# Tuning a nanobody against a Natrinema cupin protein

The target is a cupin domain-containing protein from Natrinema, possibly shown here as just one domain. The binder is a nanobody (VHH).

Target sequence: MTEPLVRRDDEIEYEPVEAADGLEKGVLIADDHGAPNFAIRRFVLAAGGEVPKHTNDVEHEQYVLAGEYTVGIGDEEHDVEAGDSLLIPAGTVHWYRNEGDEPGAFICAVPNGNDEIELLE

Starting nanobody: QVQLVESGGGLVQPGRSLRLSCAASGYTLSSYTVAWYRQAPGKQRELVASIFASGSTYYADSVKGRFTISRDNGKNTVYLQMNSLKPEDTAVYYCNVGALRYWGQGTQVTVSS

The site spans strands and loops, plus the target's helical Asp9. Acidic residues such as Asp21, Glu24 and Asp101 sit alongside Arg42 and a set of uncharged ones, including Tyr14, Pro16, Ala46 and Pro103.

All structures and binding effects here are model predictions, so experiments could tell a different story. Each design is built from, and compared with, the best one so far, which I call the working design. Numbering runs sequentially along each chain rather than following an antibody scheme.

## Y58K+A99T

The binder's Tyr58 (CDR2) rests on the target's Ala47, Gly48 and Gly100 and hydrogen-bonds to the backbone of Glu99 and Gly100. Ala99 (CDR3) touches the target's Glu24 and Val44.

In silico, affinity declines with Y58K+A99T, so neither change stays. Lys58 keeps Ala47 and forms a salt bridge with the target's Asp101, while Thr99 meets Val44, Ala46 and Pro103. The salt bridge may not repay the lost tyrosine contacts, though either change could be responsible.

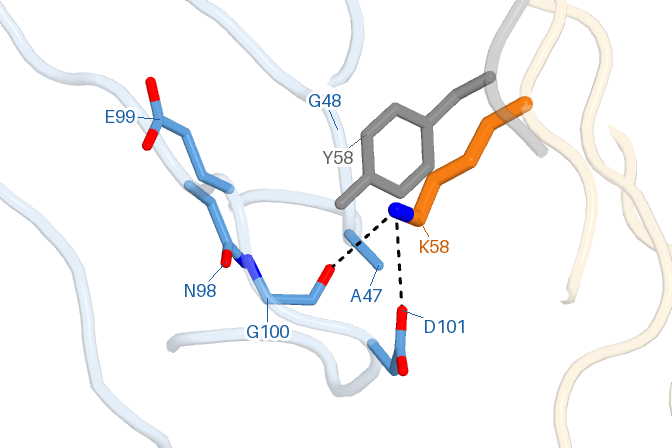
Y58K beside the target's Ala47, Gly48, Gly100 and Asp101, with the old side chain gray, the new one orange and target residues blue. These views use one predicted model apiece and draw its polar contacts as dashes; the description keeps to bonds found in a majority of the models.

## G98S+L100P

In CDR3, Gly98 grazes the target's Glu24, and Leu100 lies against its Pro103.

Swap in G98S+L100P and the predicted binding is far weaker, so the pair is dropped. No reliable bound arrangement emerges. Losing a flexible glycine while adding a rigid proline could distort the loop, but their effects can't be separated.

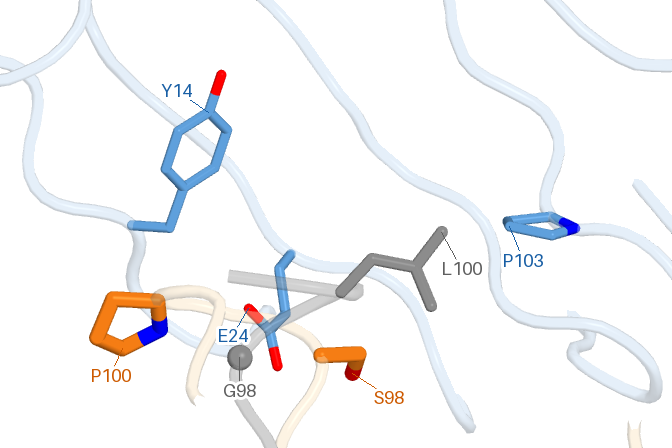
G98S+L100P laid onto the earlier design's pose, near the target's Tyr14, Glu24 and Pro103.

## T33V

Thr33 in CDR1 only brushes the target's Gly22, Glu24 and Ala46.

Introducing T33V raises the predicted affinity, making this the working design. Val33 packs against all three and hydrogen-bonds to Glu24 through its backbone. Valine resembles threonine with a methyl replacing the hydroxyl, which probably suits this partly nonpolar spot. Elsewhere, the binder's Phe52 reaches Ala46 and Ser56 hydrogen-bonds to Asp21, while Tyr58 loses its bonds to the target backbone.

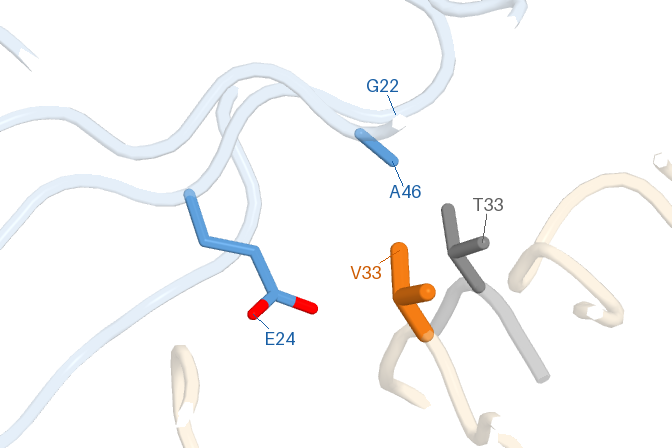
T33V with the target's Gly22, Glu24 and Ala46.

## L100K

The binder's Leu100 still sits against the target's Pro103.

Introducing L100K sharply decreases the computed affinity, and leucine stays. The complex has no dependable pose to inspect. One possibility is that a long, positive side chain is unwelcome so near the target's Arg42.

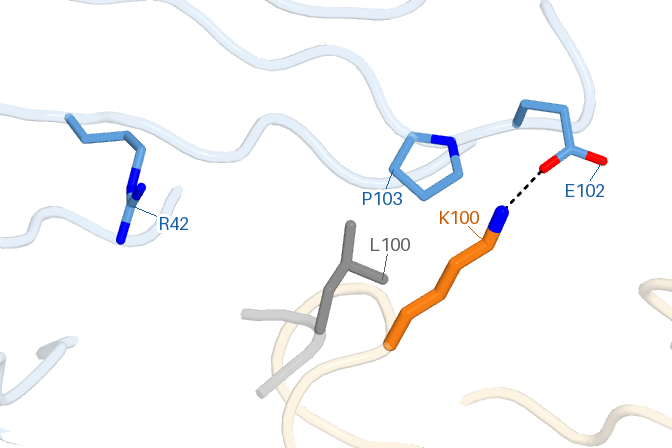
L100K near the target's Arg42, Glu102 and Pro103.

## S31D

Ser31 in CDR1 makes only glancing contact with the target's Pro16.

Introduced into the binder, S31D leaves predicted affinity about the same and isn't adopted. Asp31 is just as marginal against Pro16, and its charge apparently finds no partner.

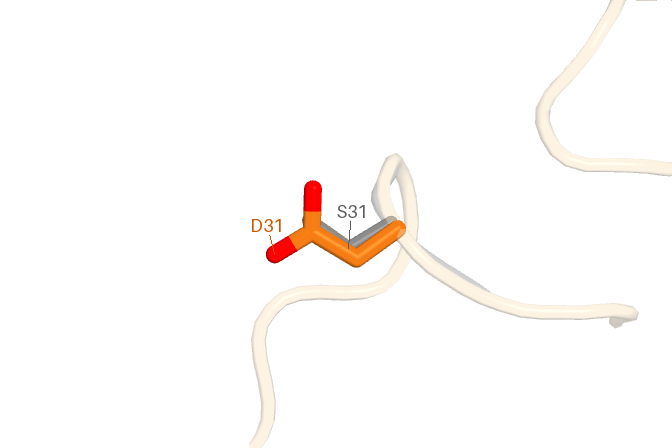
S31D, with no target residue close enough to be drawn.

## S54R

Ser54 in CDR2 hydrogen-bonds to the target's Asp21.

In silico, the S54R variant's affinity falls far below the working design's, so it is discarded. Arginine beside aspartate looks attractive on paper, yet no convincing complex forms. The side chain may simply be too large to sit against this target loop.

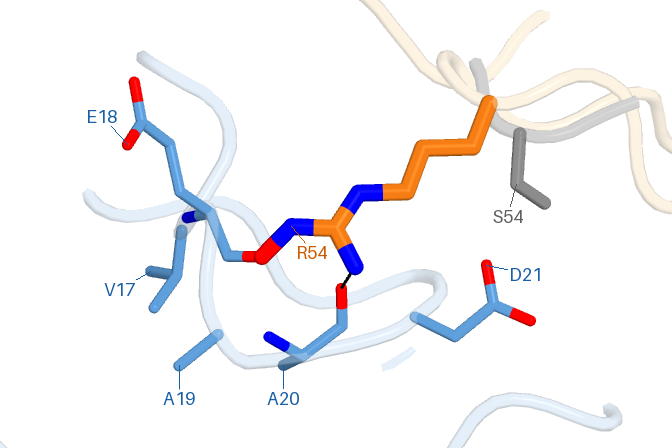
S54R beside the target loop from Val17 to Asp21.

## G98E

At this stage the binder's Gly98 has no consistent contact with the target.

Swap in G98E and you get a stronger predicted binder, which becomes the working design. Glu98 lies against the target's Pro103. The binder's Leu100 gains contact with Tyr14 and its Arg101 with Arg42, while Ala99 leaves Val44. Glu98 shows no salt bridge, so the benefit probably comes from added packing and a resettled CDR3.

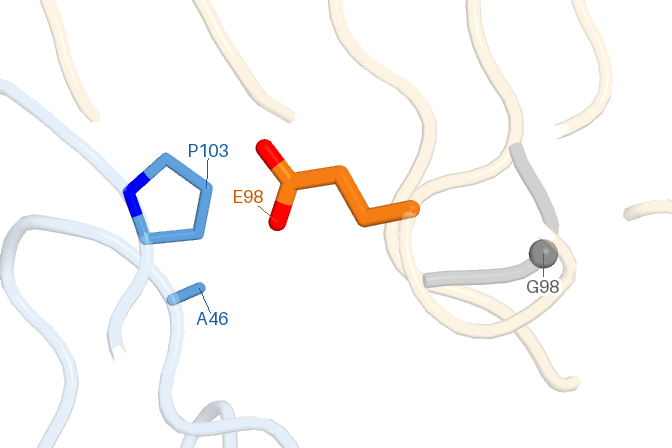
G98E near the target's Ala46 and Pro103, with the old binder laid onto the new pose.

## V33Y+S54K

The binder's Val33 touches the target's Glu24 and Ala46, with a backbone hydrogen bond to Glu24. Ser54 bonds to Asp21.

Introducing V33Y+S54K lowers predicted affinity drastically, and both are rejected. There is no trustworthy pose. Lysine echoes the earlier arginine at 54, but tyrosine could also overcrowd the space valine fills.

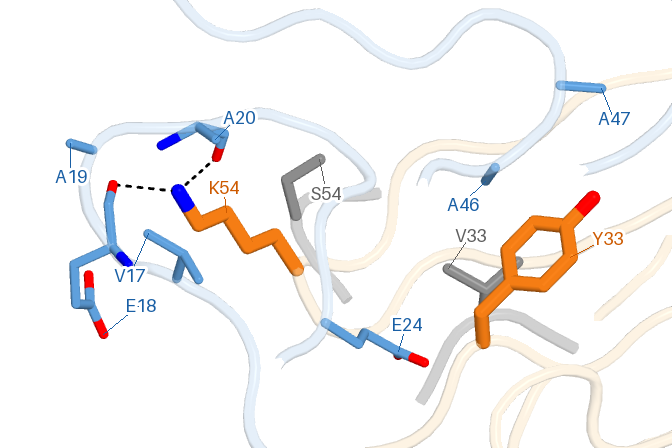
V33Y+S54K near the target's Val17 to Ala20, Glu24, Ala46 and Ala47.

## V33T+Y58K

Val33 holds the same contacts with the target's Glu24 and Ala46, and the binder's Tyr58 rests on Ala47.

Introducing V33T+Y58K decreases the modelled affinity, so the working design stands. Thr33 keeps valine's contacts and adds another hydrogen bond to Glu24. Lys58 touches Gly48, with no salt bridge this time, and the binder's Ala99 regains Val44. The result fits the earlier preference for valine, although lysine may contribute to the loss.

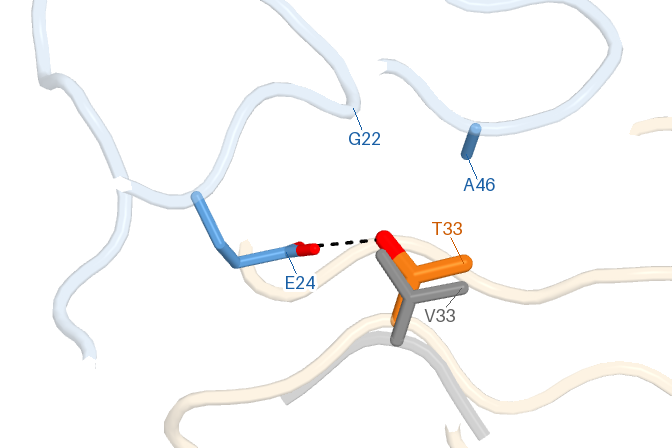
V33T with the target's Gly22, Glu24 and Ala46.

## F52L+R101G

Phe52 in CDR2 spreads over the target's Asp21, Gly22, Ala46, Gly48 and Gly49. Arg101 in CDR3 forms a salt bridge with the target's Asp9 and lies against the like-charged Arg42.

Introduced together, F52L+R101G severely compromise predicted affinity and are set aside. The binder's placement becomes uncertain. Glycines leave backbone exposed, which suits a flat ring, so leucine may cover this patch poorly. Removing the salt bridge could matter just as much.

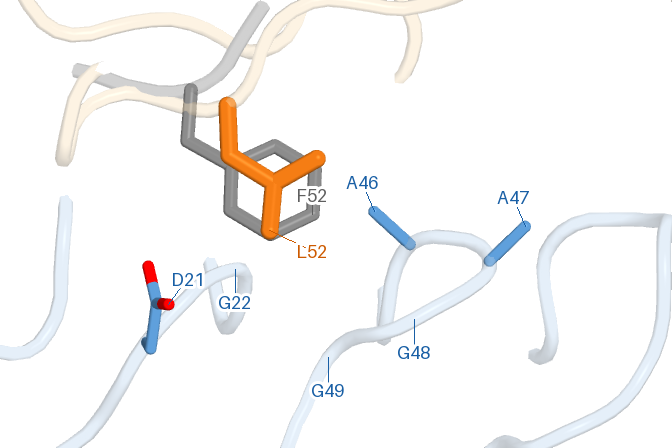
F52L over the target's Asp21, Gly22 and Ala46 to Gly49.

## Y32M+L100S

Tyr32 in CDR1 leans on the target's Tyr14 and hydrogen-bonds to its backbone. The binder's Leu100 also touches Tyr14.

In silico, affinity improves with Y32M+L100S, and both changes join the working design. Met32 contacts Tyr14 and Glu24, Ser100 only skims Tyr14, and the binder's Arg101 stops packing against Arg42. Flexible methionine may fit better here, or the smaller serine may relieve crowding. Neither is tested alone, so the pair shares the credit.

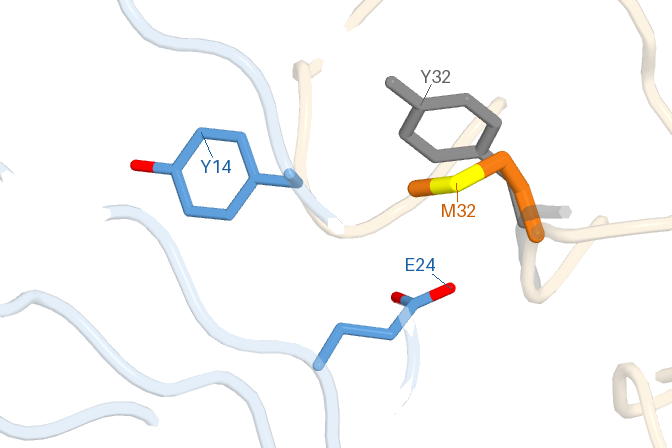
Y32M with the target's Tyr14 and Glu24.

## M32I+A53F

The binder's Met32 spans the target's Tyr14 and Glu24, while Ala53 in CDR2 touches Pro16.

Swap in M32I+A53F and the modelled binder is much weaker, so neither is kept. Ile32 loses Tyr14 and hardly reaches Glu24. Phe53 still meets Pro16, but the binder's Ala99 loses Glu24. Branched isoleucine may lack methionine's reach, or the new ring may push the surfaces apart.

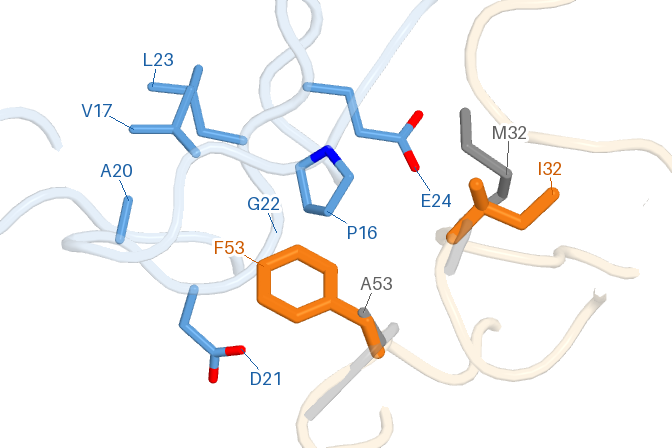
M32I+A53F near the target's Pro16, Val17 and Ala20 to Glu24.

## S56N+Y58S

In CDR2, Ser56 hydrogen-bonds to the target's Asp21, and Tyr58 now lies against its Ala47 and Asp101.

Introducing S56N+Y58S greatly lowers predicted affinity, and the pair is dropped. Asn56 preserves the hydrogen bond, whereas Ser58 scarcely reaches Ala47. The binder's Ala53 loses Pro16, though Val33, Ala99 and Arg101 pick up contacts. Losing the aromatic ring is the likelier cause, but that isn't isolated.

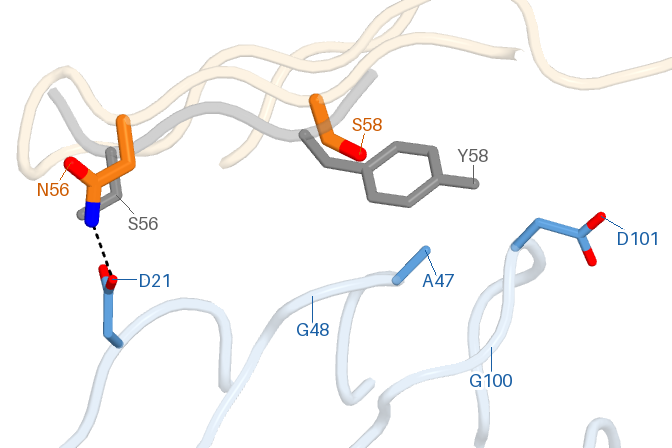
S56N+Y58S with the target's Asp21, Ala47, Gly48, Gly100 and Asp101.

## S31N

The binder's Ser31 now sits against the target's Pro16.

Introducing S31N leaves the computed affinity essentially unchanged, so serine remains. Asn31 makes the same contact, and the binder's Arg101 settles against Arg42 again. Together with S31D, this suggests a position that tolerates small polar residues.

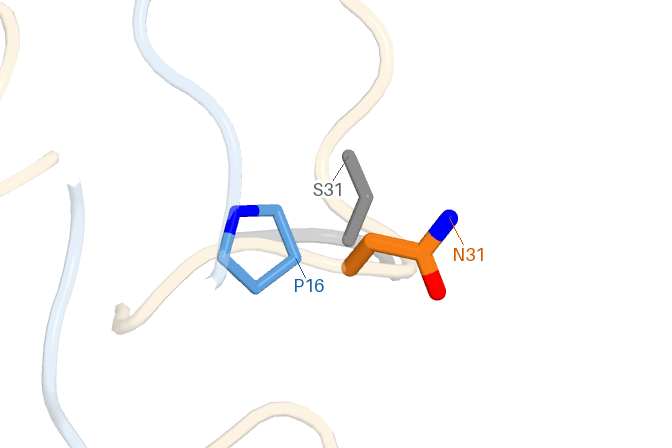
S31N beside the target's Pro16.

## R101W

The binder's Arg101 pairs with the target's Asp9 while sitting close to the positive Arg42.

Introduced into the binder, R101W gives a much lower predicted affinity and is rejected. Trp101 finds no lasting contact, and the binder's Ala53 loses Pro16. The salt bridge seems to be worth more than any relief from repulsion by Arg42.

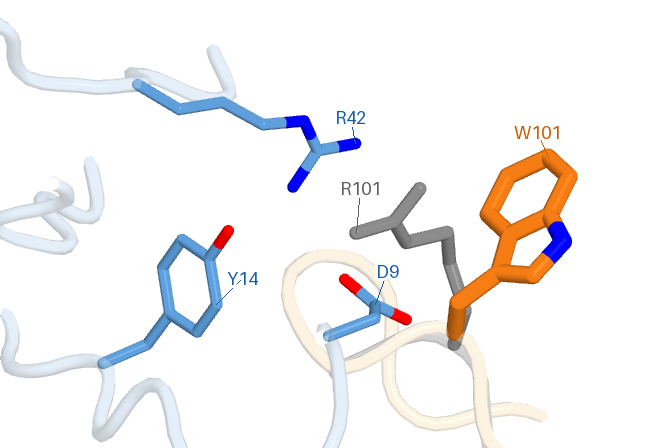
R101W near the target's Asp9, Tyr14 and Arg42.

## A53S

The binder's Ala53 rests on the target's Pro16.

In silico, the A53S variant's affinity is on par with the working design's, and alanine is retained. Ser53 keeps the contact, presumably because it is similarly small, and its hydroxyl gains no bond to the target.

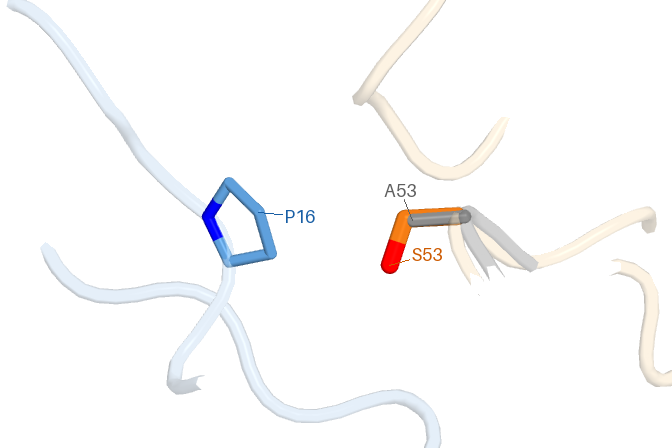
A53S beside the target's Pro16.

## S54G

The binder's Ser54 still hydrogen-bonds to the target's Asp21.

Swap in S54G and predicted binding stays much the same, so the change isn't carried forward. Gly54 has no persistent contact, the binder's Val33 loses Ala46, and Arg101 touches Arg42. The serine's hydrogen bond appears dispensable, perhaps because Ser56 also serves Asp21. Given the arginine and lysine results, staying small probably matters more.

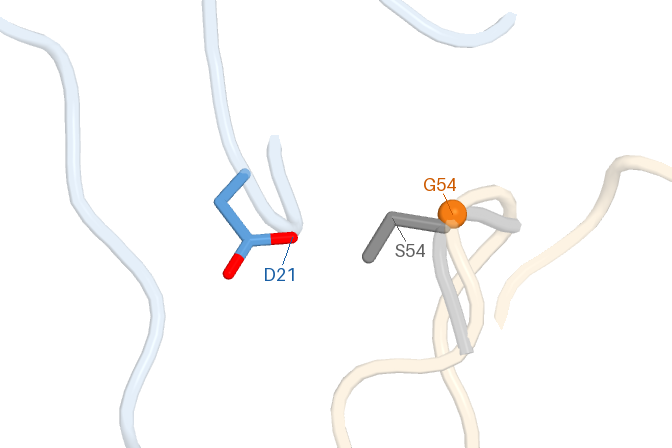
S54G beside the target's Asp21.

## What the target wants from a binder

The best design carries Y32M+T33V+G98E+L100S. It is predicted to bind far better than the starting nanobody, with a confidently modelled interface.

Final sequence: QVQLVESGGGLVQPGRSLRLSCAASGYTLSSMVVAWYRQAPGKQRELVASIFASGSTYYADSVKGRFTISRDNGKNTVYLQMNSLKPEDTAVYYCNVEASRYWGQGTQVTVSS

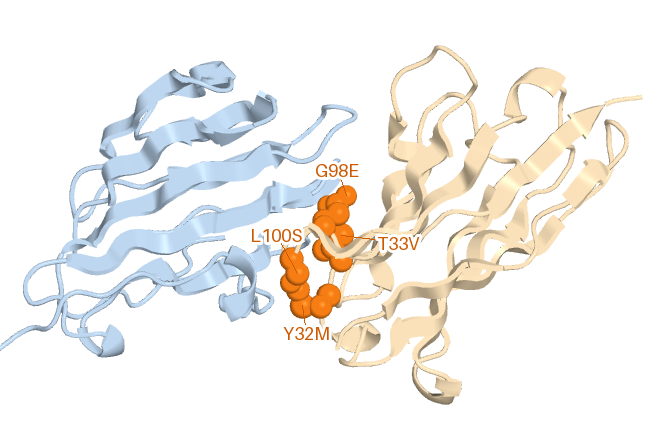
The final complex, with the target pale blue, the binder pale orange and side chains that differ from the start as orange spheres.

The predictions favor a compact, nonpolar valine at binder position 33 against the target's Glu24 and Ala46, glutamate at 98 against Pro103, and arginine at 101 to pair with Asp9. Each has support from a single change. Methionine at 32, reaching Tyr14 and Glu24, is favored together with serine at 100.

They also favor keeping the binder's aromatic Phe52 and Tyr58 over the target surface around Ala46 to Gly49, and Ala99 against Tyr14, Glu24 and Val44, although these are only altered in pairs. Position 31 accepts small polar residues, while 53 and 54 do well with small ones.

The main things the predictions argue against are long, positive side chains at 54 or 100 and giving up Arg101. Large rings at 33 or 53 and proline at 100 are suspect too, on paired evidence only. Although this site is rich in acidic residues, every design that adds a lysine or arginine is predicted to bind more weakly, so close fit looks a better guide than extra positive charge.